User: The target is an Rrf2 family transcriptional regulator from the Patescibacteria group.

Target sequence: MIGLKRETDYAIQLLNFLAAKKKGFSSLKKFADISGISFWFLQKIARKLSLAGMITAGQGIKGGYKLKSAKNLNLLEVIKAMEGRVVFAPCLCEDAVDCAGKNRKCFTKAVSAKINKGMVKMLRGVNIYAA

Starting binder: MLEVFRSFFNLLLQLLRIVKNANKALAEAFARRLKDFVYDIMEEELSKFSKGDDDDEEDEEELERMFEEFLEKFEKIVDDN

This is the structural model for those sequences.
Amino acid sequence: MIGLKRETDYAIQLLNFLAAKKKGFSSLKKFADISGISFWFLQKIARKLSLAGMITAGQGIKGGYKLKSAKNLNLLEVIKAMEGRVVFAPCLCEDAVDCAGKNRKCFTKAVSAKINKGMVKMLRGVNIYAA
Amino acid sequence: MLEVFRSFFNLLLQLLRIVKNANKALAEAFARRLKDFVYDIMEEELSKFSKGDDDDEEDEEELERMFEEFLEKFEKIVDDN
């Protein structure tokens, strides 16, 4: 993974906006106006977050979204929802797609494994909002 | 090898900026966890260069330079208010 998508950045911002309102649904249009992010783009992001079980859609004229629960509201789960596969440090042995240890001094395999394991643990411990 | 660390540092800086933009209080707690994690990795990896008969002395110096640059950028993000 070279970097995170803009969708992921905006998703985290949206979740924090929704977390600020403790009751009821929050307007996606209002957040679009405040943030300067395209309303259409936010609708796409909100759909992904809703499918991942993080937010709930309202209906009718009062439409909008609210947090579904504190469950799955850690940084790891948000990144997974928006990025799909999550590999923070792939094995980058020279010209090798599969770093099977062909080089007895291939340090990237061990380092990449340590980085990936530690990143997953650290990100799982990060709550998106201070509830 | 150096590419792995370059990618790792860039990703961490991006993450820190994203978290800070979303929630400053969360960013401070996250920054501490992130810094501890990076130090643990770097202490181990740099120690391997010092103890080994590794002919990667230029790589060790470059990794140290990259780590120092990362820390400078990291602290800048943390202190940017």

Reply: Every structure and binding outcome here is predicted from a modelled interface, not measured.

User: Would E3F/F5N/R33I hurt how this binder sticks to the target?

Reply: Yes, it's predicted to hurt badly. The binder's F3 finds target P90 and I115, but N5 gives up the contact F5 has with target V111, perhaps being too small and polar. I33 still meets target M122, while binder F30 loses target L75 and L123. The starting binder remains the running best.

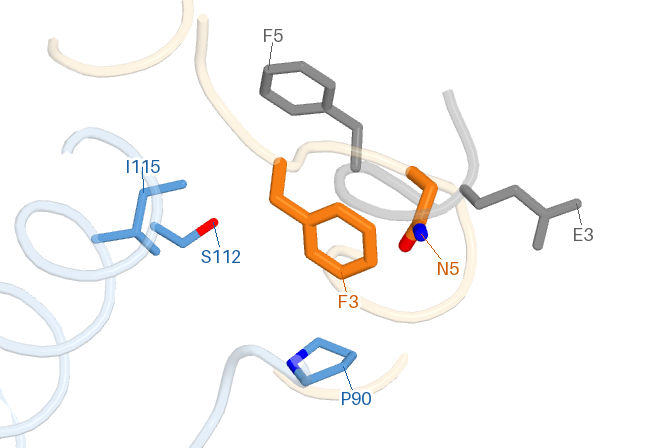
E3F and F5N by target P90, S112 and I115, with the old binder overlaid on the new pose, old side chains gray, new ones orange and target residues blue. These views use one predicted model apiece and draw its polar contacts as dashes; the text goes by what most predictions agree on, which may be fewer bonds.

User: If we make M1Q/N23Q/F37R, do we lose affinity?

Reply: Yes, predicted affinity falls sharply. Binder Q23 keeps the hydrogen bond to target N16 and adds one to I128's backbone, but Q1 leaves target T108. Binder F37 covers target I115, G118, M119 and M122, whereas R37 meets only G118. A charge probably suits that greasy patch poorly.

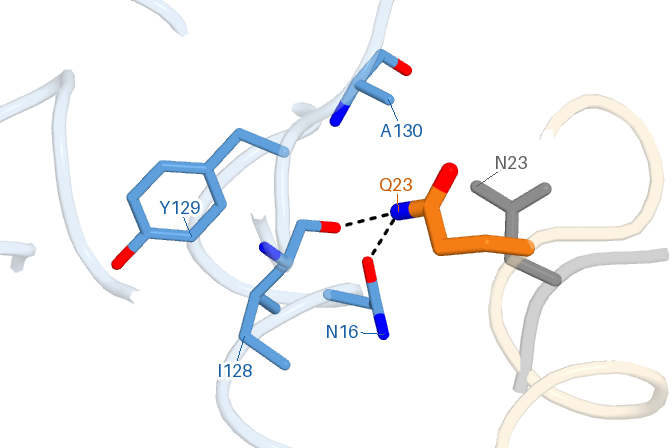
N23Q with target N16, I128, Y129 and A130.

User: Would you keep the N10D/L15I/L26M/R33P variant or drop it?

Reply: Keep it; predicted binding improves, making it the running best. Binder I15 still rests on target L4, M26 holds target V126 and I128 but not N127, P33 only grazes target M122, and D10 has no steady partner. These contacts don't explain the gain.

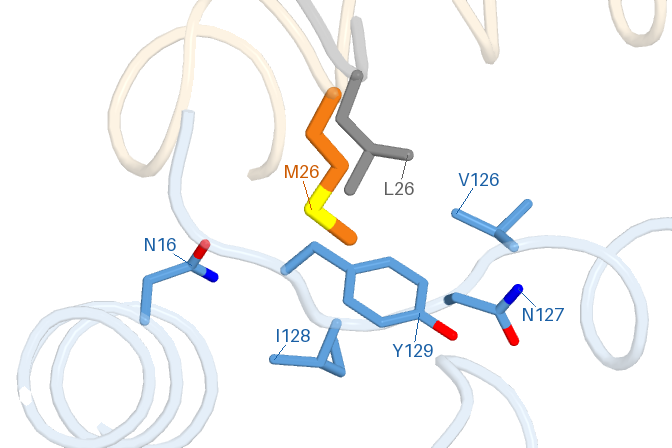
L26M beside target N16 and V126 through Y129.

User: Does V4T/F8L/L11Q/F49L undermine what the running best already does well?

Reply: Yes, the prediction is that it does, so we discard it. Binder T4 trades firm contact with target L92 and T108 for glancing touches. L8 keeps target I115 and M119, and L49 stays off the interface. Q11 adds a hydrogen bond to target F88's backbone, but a polar group may be costly in such hydrophobic surroundings.

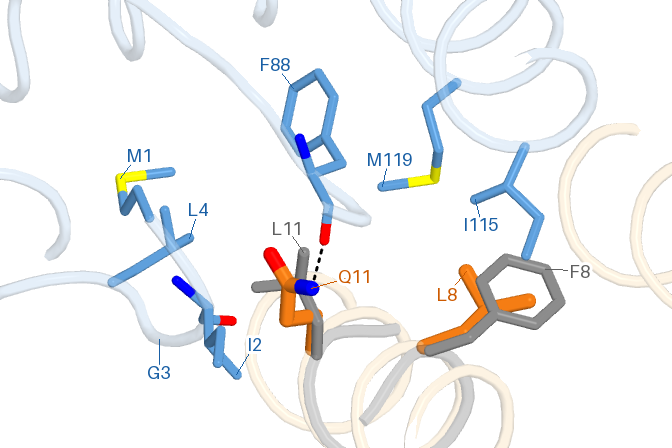
L11Q and F8L near target L4, F88, I115 and M119.

User: Comment on whether M1F/L11F/N23D/F37N favours or disfavours binding.

Reply: It strongly disfavours predicted binding and is dropped. No reliable bound arrangement emerges, so only the old contacts can be described: binder M1 on target F107, L11 on F88, N23 on N16, and F37 on the patch around I115. Losing the ring at 37 is a plausible but unproven cause.

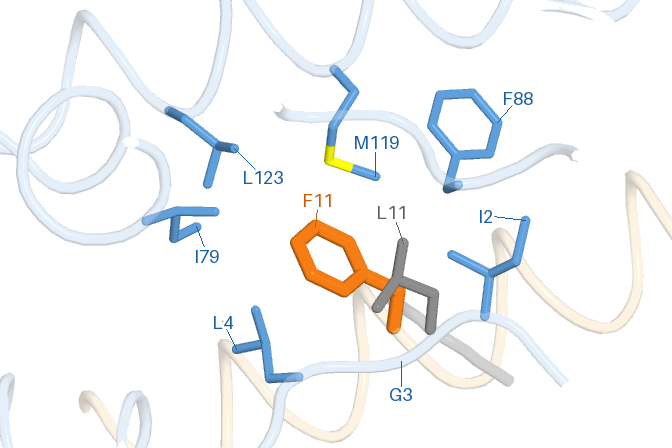
L11F with target L4, F88, M119 and L123.

User: Would L12F/Q14R/A22G weaken the binder's hold?

Reply: Yes, it's predicted to, so the running best stays. Binder F12 adds target I115, but F8 and F37 both lose target M119. G22 swaps contact with target I12 and Q13 for a backbone hydrogen bond to N16. R14 lacks Q14's hydrogen bond to target L4's backbone, and may dislike the positive target K5 and R6 nearby.

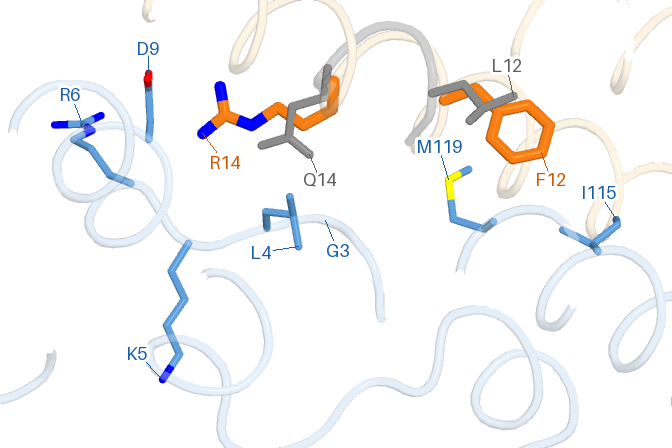
Q14R and L12F near target L4, K5, R6, I115 and M119.

User: Does M1E/F5Y/S7E/E45Q cost us affinity?

Reply: Yes, predicted affinity falls, and we leave it behind. Binder E1 only brushes target F107, which methionine lies against, and Q45 loses a faint touch with target K114. Y5 keeps target V111, and E7 shifts from target M1 to I2. The weaker hydrophobic contact at position 1 may contribute.

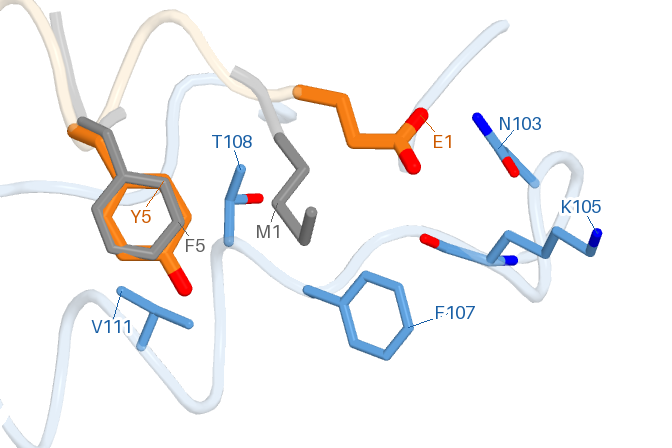
M1E and F5Y by target F107, T108 and V111.

User: Should we keep E3R/S7N/I41L or drop it?

Reply: Keep it as the running best; modelled binding improves. Binder R3 settles against target L92, which glutamate only skims, and L41 adds target I115 to its contact with K114. N7 leaves target M1 and grazes L92. Better nonpolar packing may outweigh the contacts lost elsewhere with target M119 and M122.

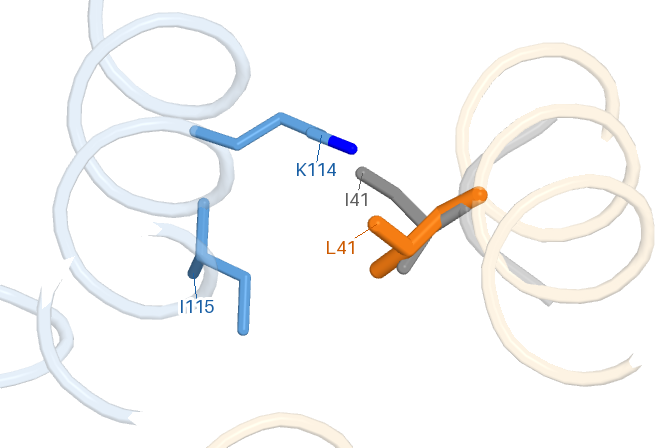
I41L against target K114 and I115.

User: Does V4T/E28A/L34V/F67H undermine the running best?

Reply: No, it's predicted to build on it, and takes its place. Binder V34 sits against target M122, which L34 hardly reaches. T4 loosens contact with target L92, and neither A28 nor H67 touches the target steadily. V34 is a possible contributor, though nothing isolates it. V4T also appears in an earlier losing candidate, so it doesn't decide the outcome alone.

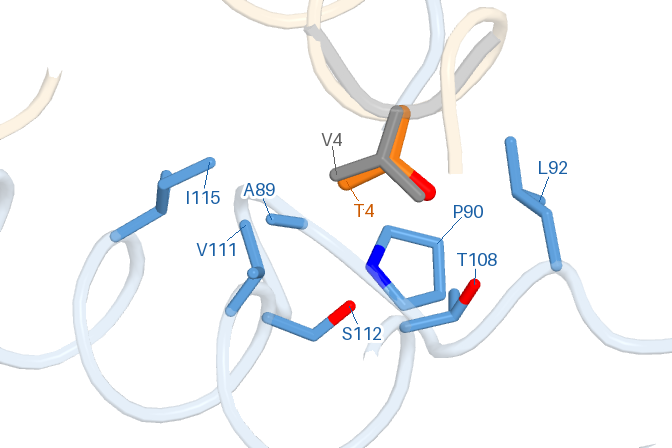
V4T near target L92, T108, V111, S112 and I115.

User: Does R3E/T4V/A29E/S47D favour or disfavour binding?

Reply: It does neither in the prediction, so the running best stands. The binder's reversions trade places: E3 loosens on target L92 as V4 regains it, and the effects may cancel. E29 only skims the target around V126, and D47 has no steady contact.

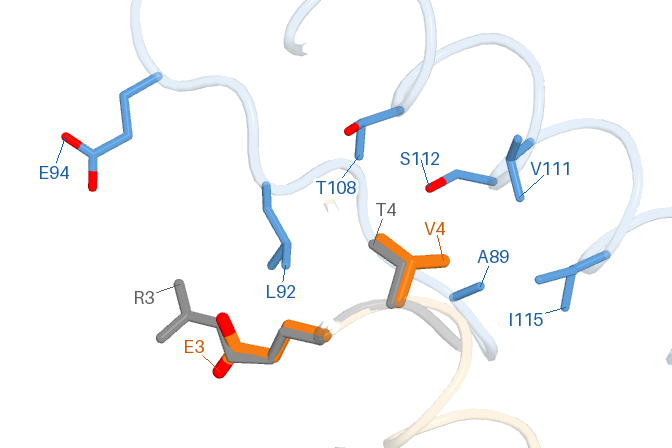
T4V and R3E near target L92, E94 and T108.

User: Would R3Q/F5Y/L11H/M26F hurt binding?

Reply: Yes, it's predicted to hurt a great deal, and is set aside. Binder H11 keeps target F88 but loses L4 and M119, suggesting that leucine fills this hydrophobic spot better. Q3 leaves target L92, F26 exchanges target V126 for Y129, and Y5 stays on target V111.

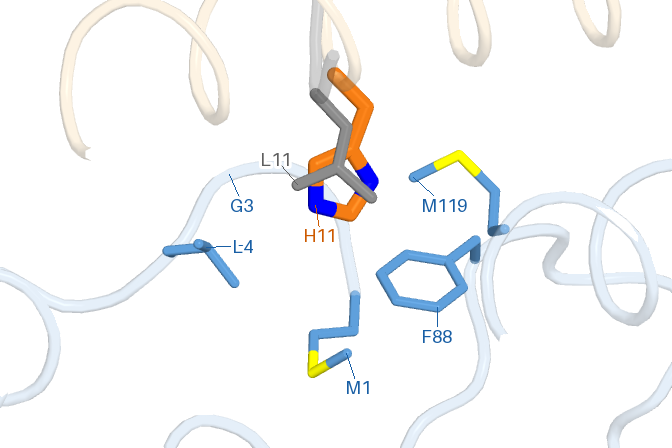
L11H among target L4, F88 and M119.

User: If we make F8L/Q14L/E45V/D56L, do we lose affinity?

Reply: Yes, computed affinity drops, so we don't adopt it. Binder L14 still lies on target G3 and L4, but its side chain cannot hydrogen-bond to the backbone. V45 forfeits the salt bridge to target K114. L8 keeps its partners, and L56 just grazes target R104. The lost polar pairings are likely contributors.

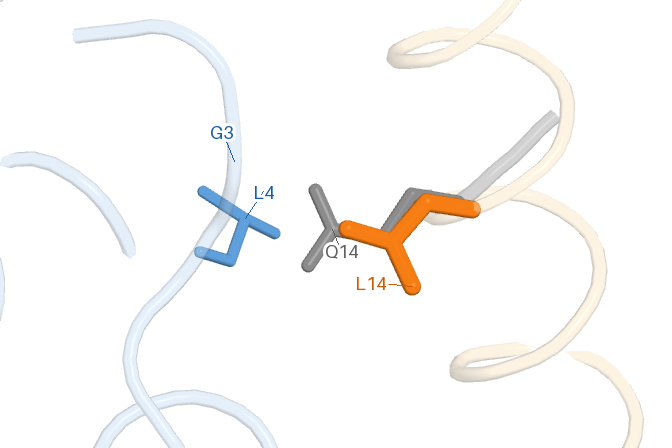
Q14L beside target G3 and L4.

User: Would you keep or drop F8V/Q14I/I18Y?

Reply: Drop it; predicted binding suffers heavily. The smaller binder V8 loses target M119 while picking up A89. I14 gives up the hydrogen bond to target L4's backbone. Y18 makes one instead but leaves target I12, and binder E45 loses its salt bridge. Replacing that hydrogen bond apparently isn't enough.

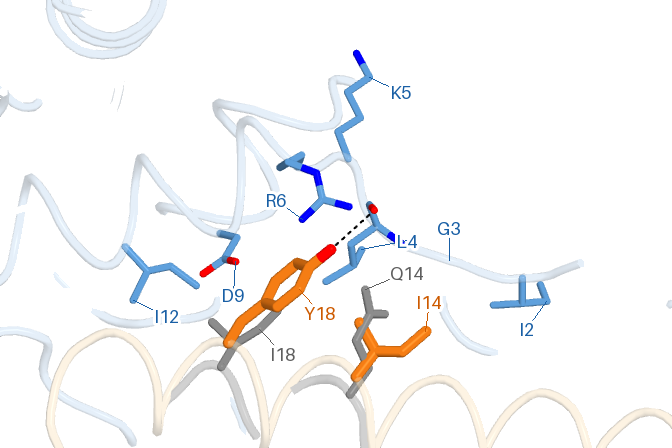
I18Y and Q14I near target L4, D9 and I12.

User: Does R3P/I15Q/M26F/E44K undermine what the running best does well?

Reply: Yes, severely according to the prediction, and it is rejected. There is no trustworthy pose to read new contacts from. In the running best, binder R3 meets target L92, I15 meets L4 and L123, M26 meets V126 and I128, and E44 pairs with K114. Glutamine in a greasy site and lysine facing lysine could both be harmful.

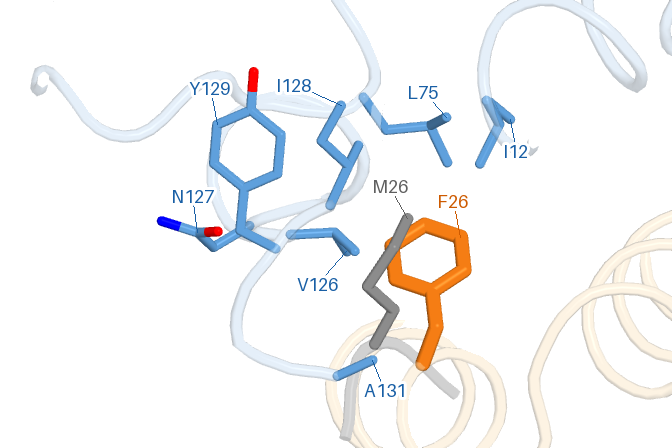
M26F with target I12, L75, V126, I128 and Y129.

User: Comment on how A25G/A29G/F37L/K48F affects binding.

Reply: It greatly disfavours predicted binding, so it isn't carried forward. Binder F48 replaces a positive charge near target K114 with packing on F107, which looks helpful. However, L37 trades target I115 for M119, and binder I15 and V19 lose target L123 and L75. G25 and G29 hardly touch the target, but glycines may destabilise the binder's second helix.

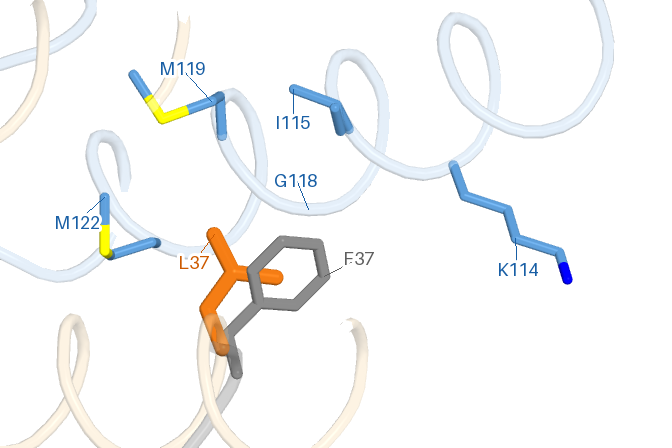
F37L by target I115, G118, M119 and M122.

User: Would A22S/N23D/A25R/D56H hurt how the binder sticks?

Reply: No, likely no real effect is the prediction, and the running best is unchanged. Binder D23 loses the hydrogen bond to target N16, but S22 supplies one as it leaves target Q13. R25 lies against target Y129 and bonds to its backbone, while H56 makes no steady contact. The gains and losses seem to balance.

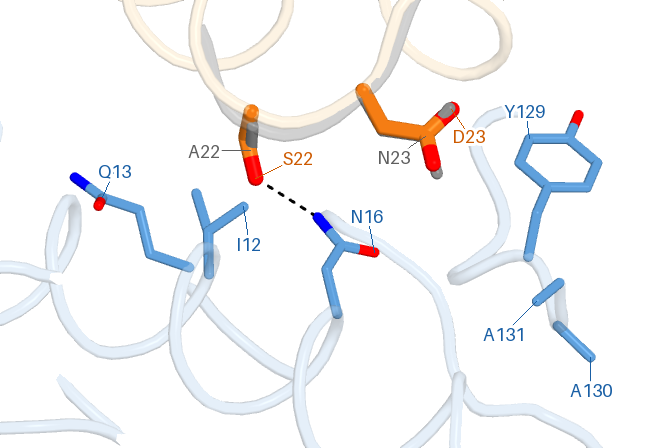
A22S and N23D near target Q13, N16 and Y129.

User: Which design is best overall?

Reply: The one that accumulates N10D/L15I/L26M/R33P, E3R/S7N/I41L and V4T/E28A/L34V/F67H. It is predicted to bind far better than the start, with a confidently modelled interface.

Final binder: MLRTFRNFFDLLLQILRIVKNANKAMAAAFARPVKDFVYDLMEEELSKFSKGDDDDEEDEEELERMHEEFLEKFEKIVDDN

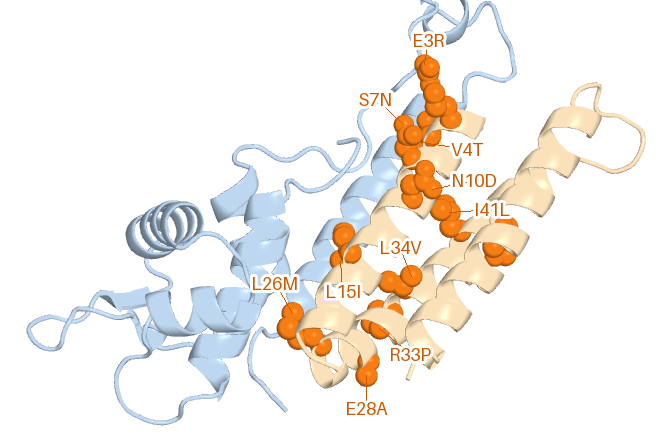
The whole final complex, with the target pale blue, the binder pale orange and side chains that differ from the start as orange spheres.

User: What does this target want from a binder?

Reply: The predictions favour a broad hydrophobic face with a few polar anchors, though changes come in groups, so single-position preferences are inferences.

On the binder's first helix, they favour phenylalanine at 5 against target V111 and at 8 against I115 and M119. Aliphatic residues at 11, 12, 15, 18 and 19 cover target L4, I12, L75, F88, M119 and L123. On the second helix, binder M26, F30, V34, F37 and L41 cover the target from K114 to I128. Every candidate replacing binder F37 fares far worse, and all those replacing F8, L11 or Q14 lose ground.

The favoured polar anchors are binder Q14 on target L4's backbone, a hydrogen bond from binder position 22 or 23 to target N16, and glutamates at 44 and 45 facing target K114.

The predictions argue against polar or charged residues in the hydrophobic face, smaller side chains at binder 8 and 37, and new aromatic rings at 11, 18 or 26. Adding positive charge opposite target K114 and putting glycines in the helices also look unpromising.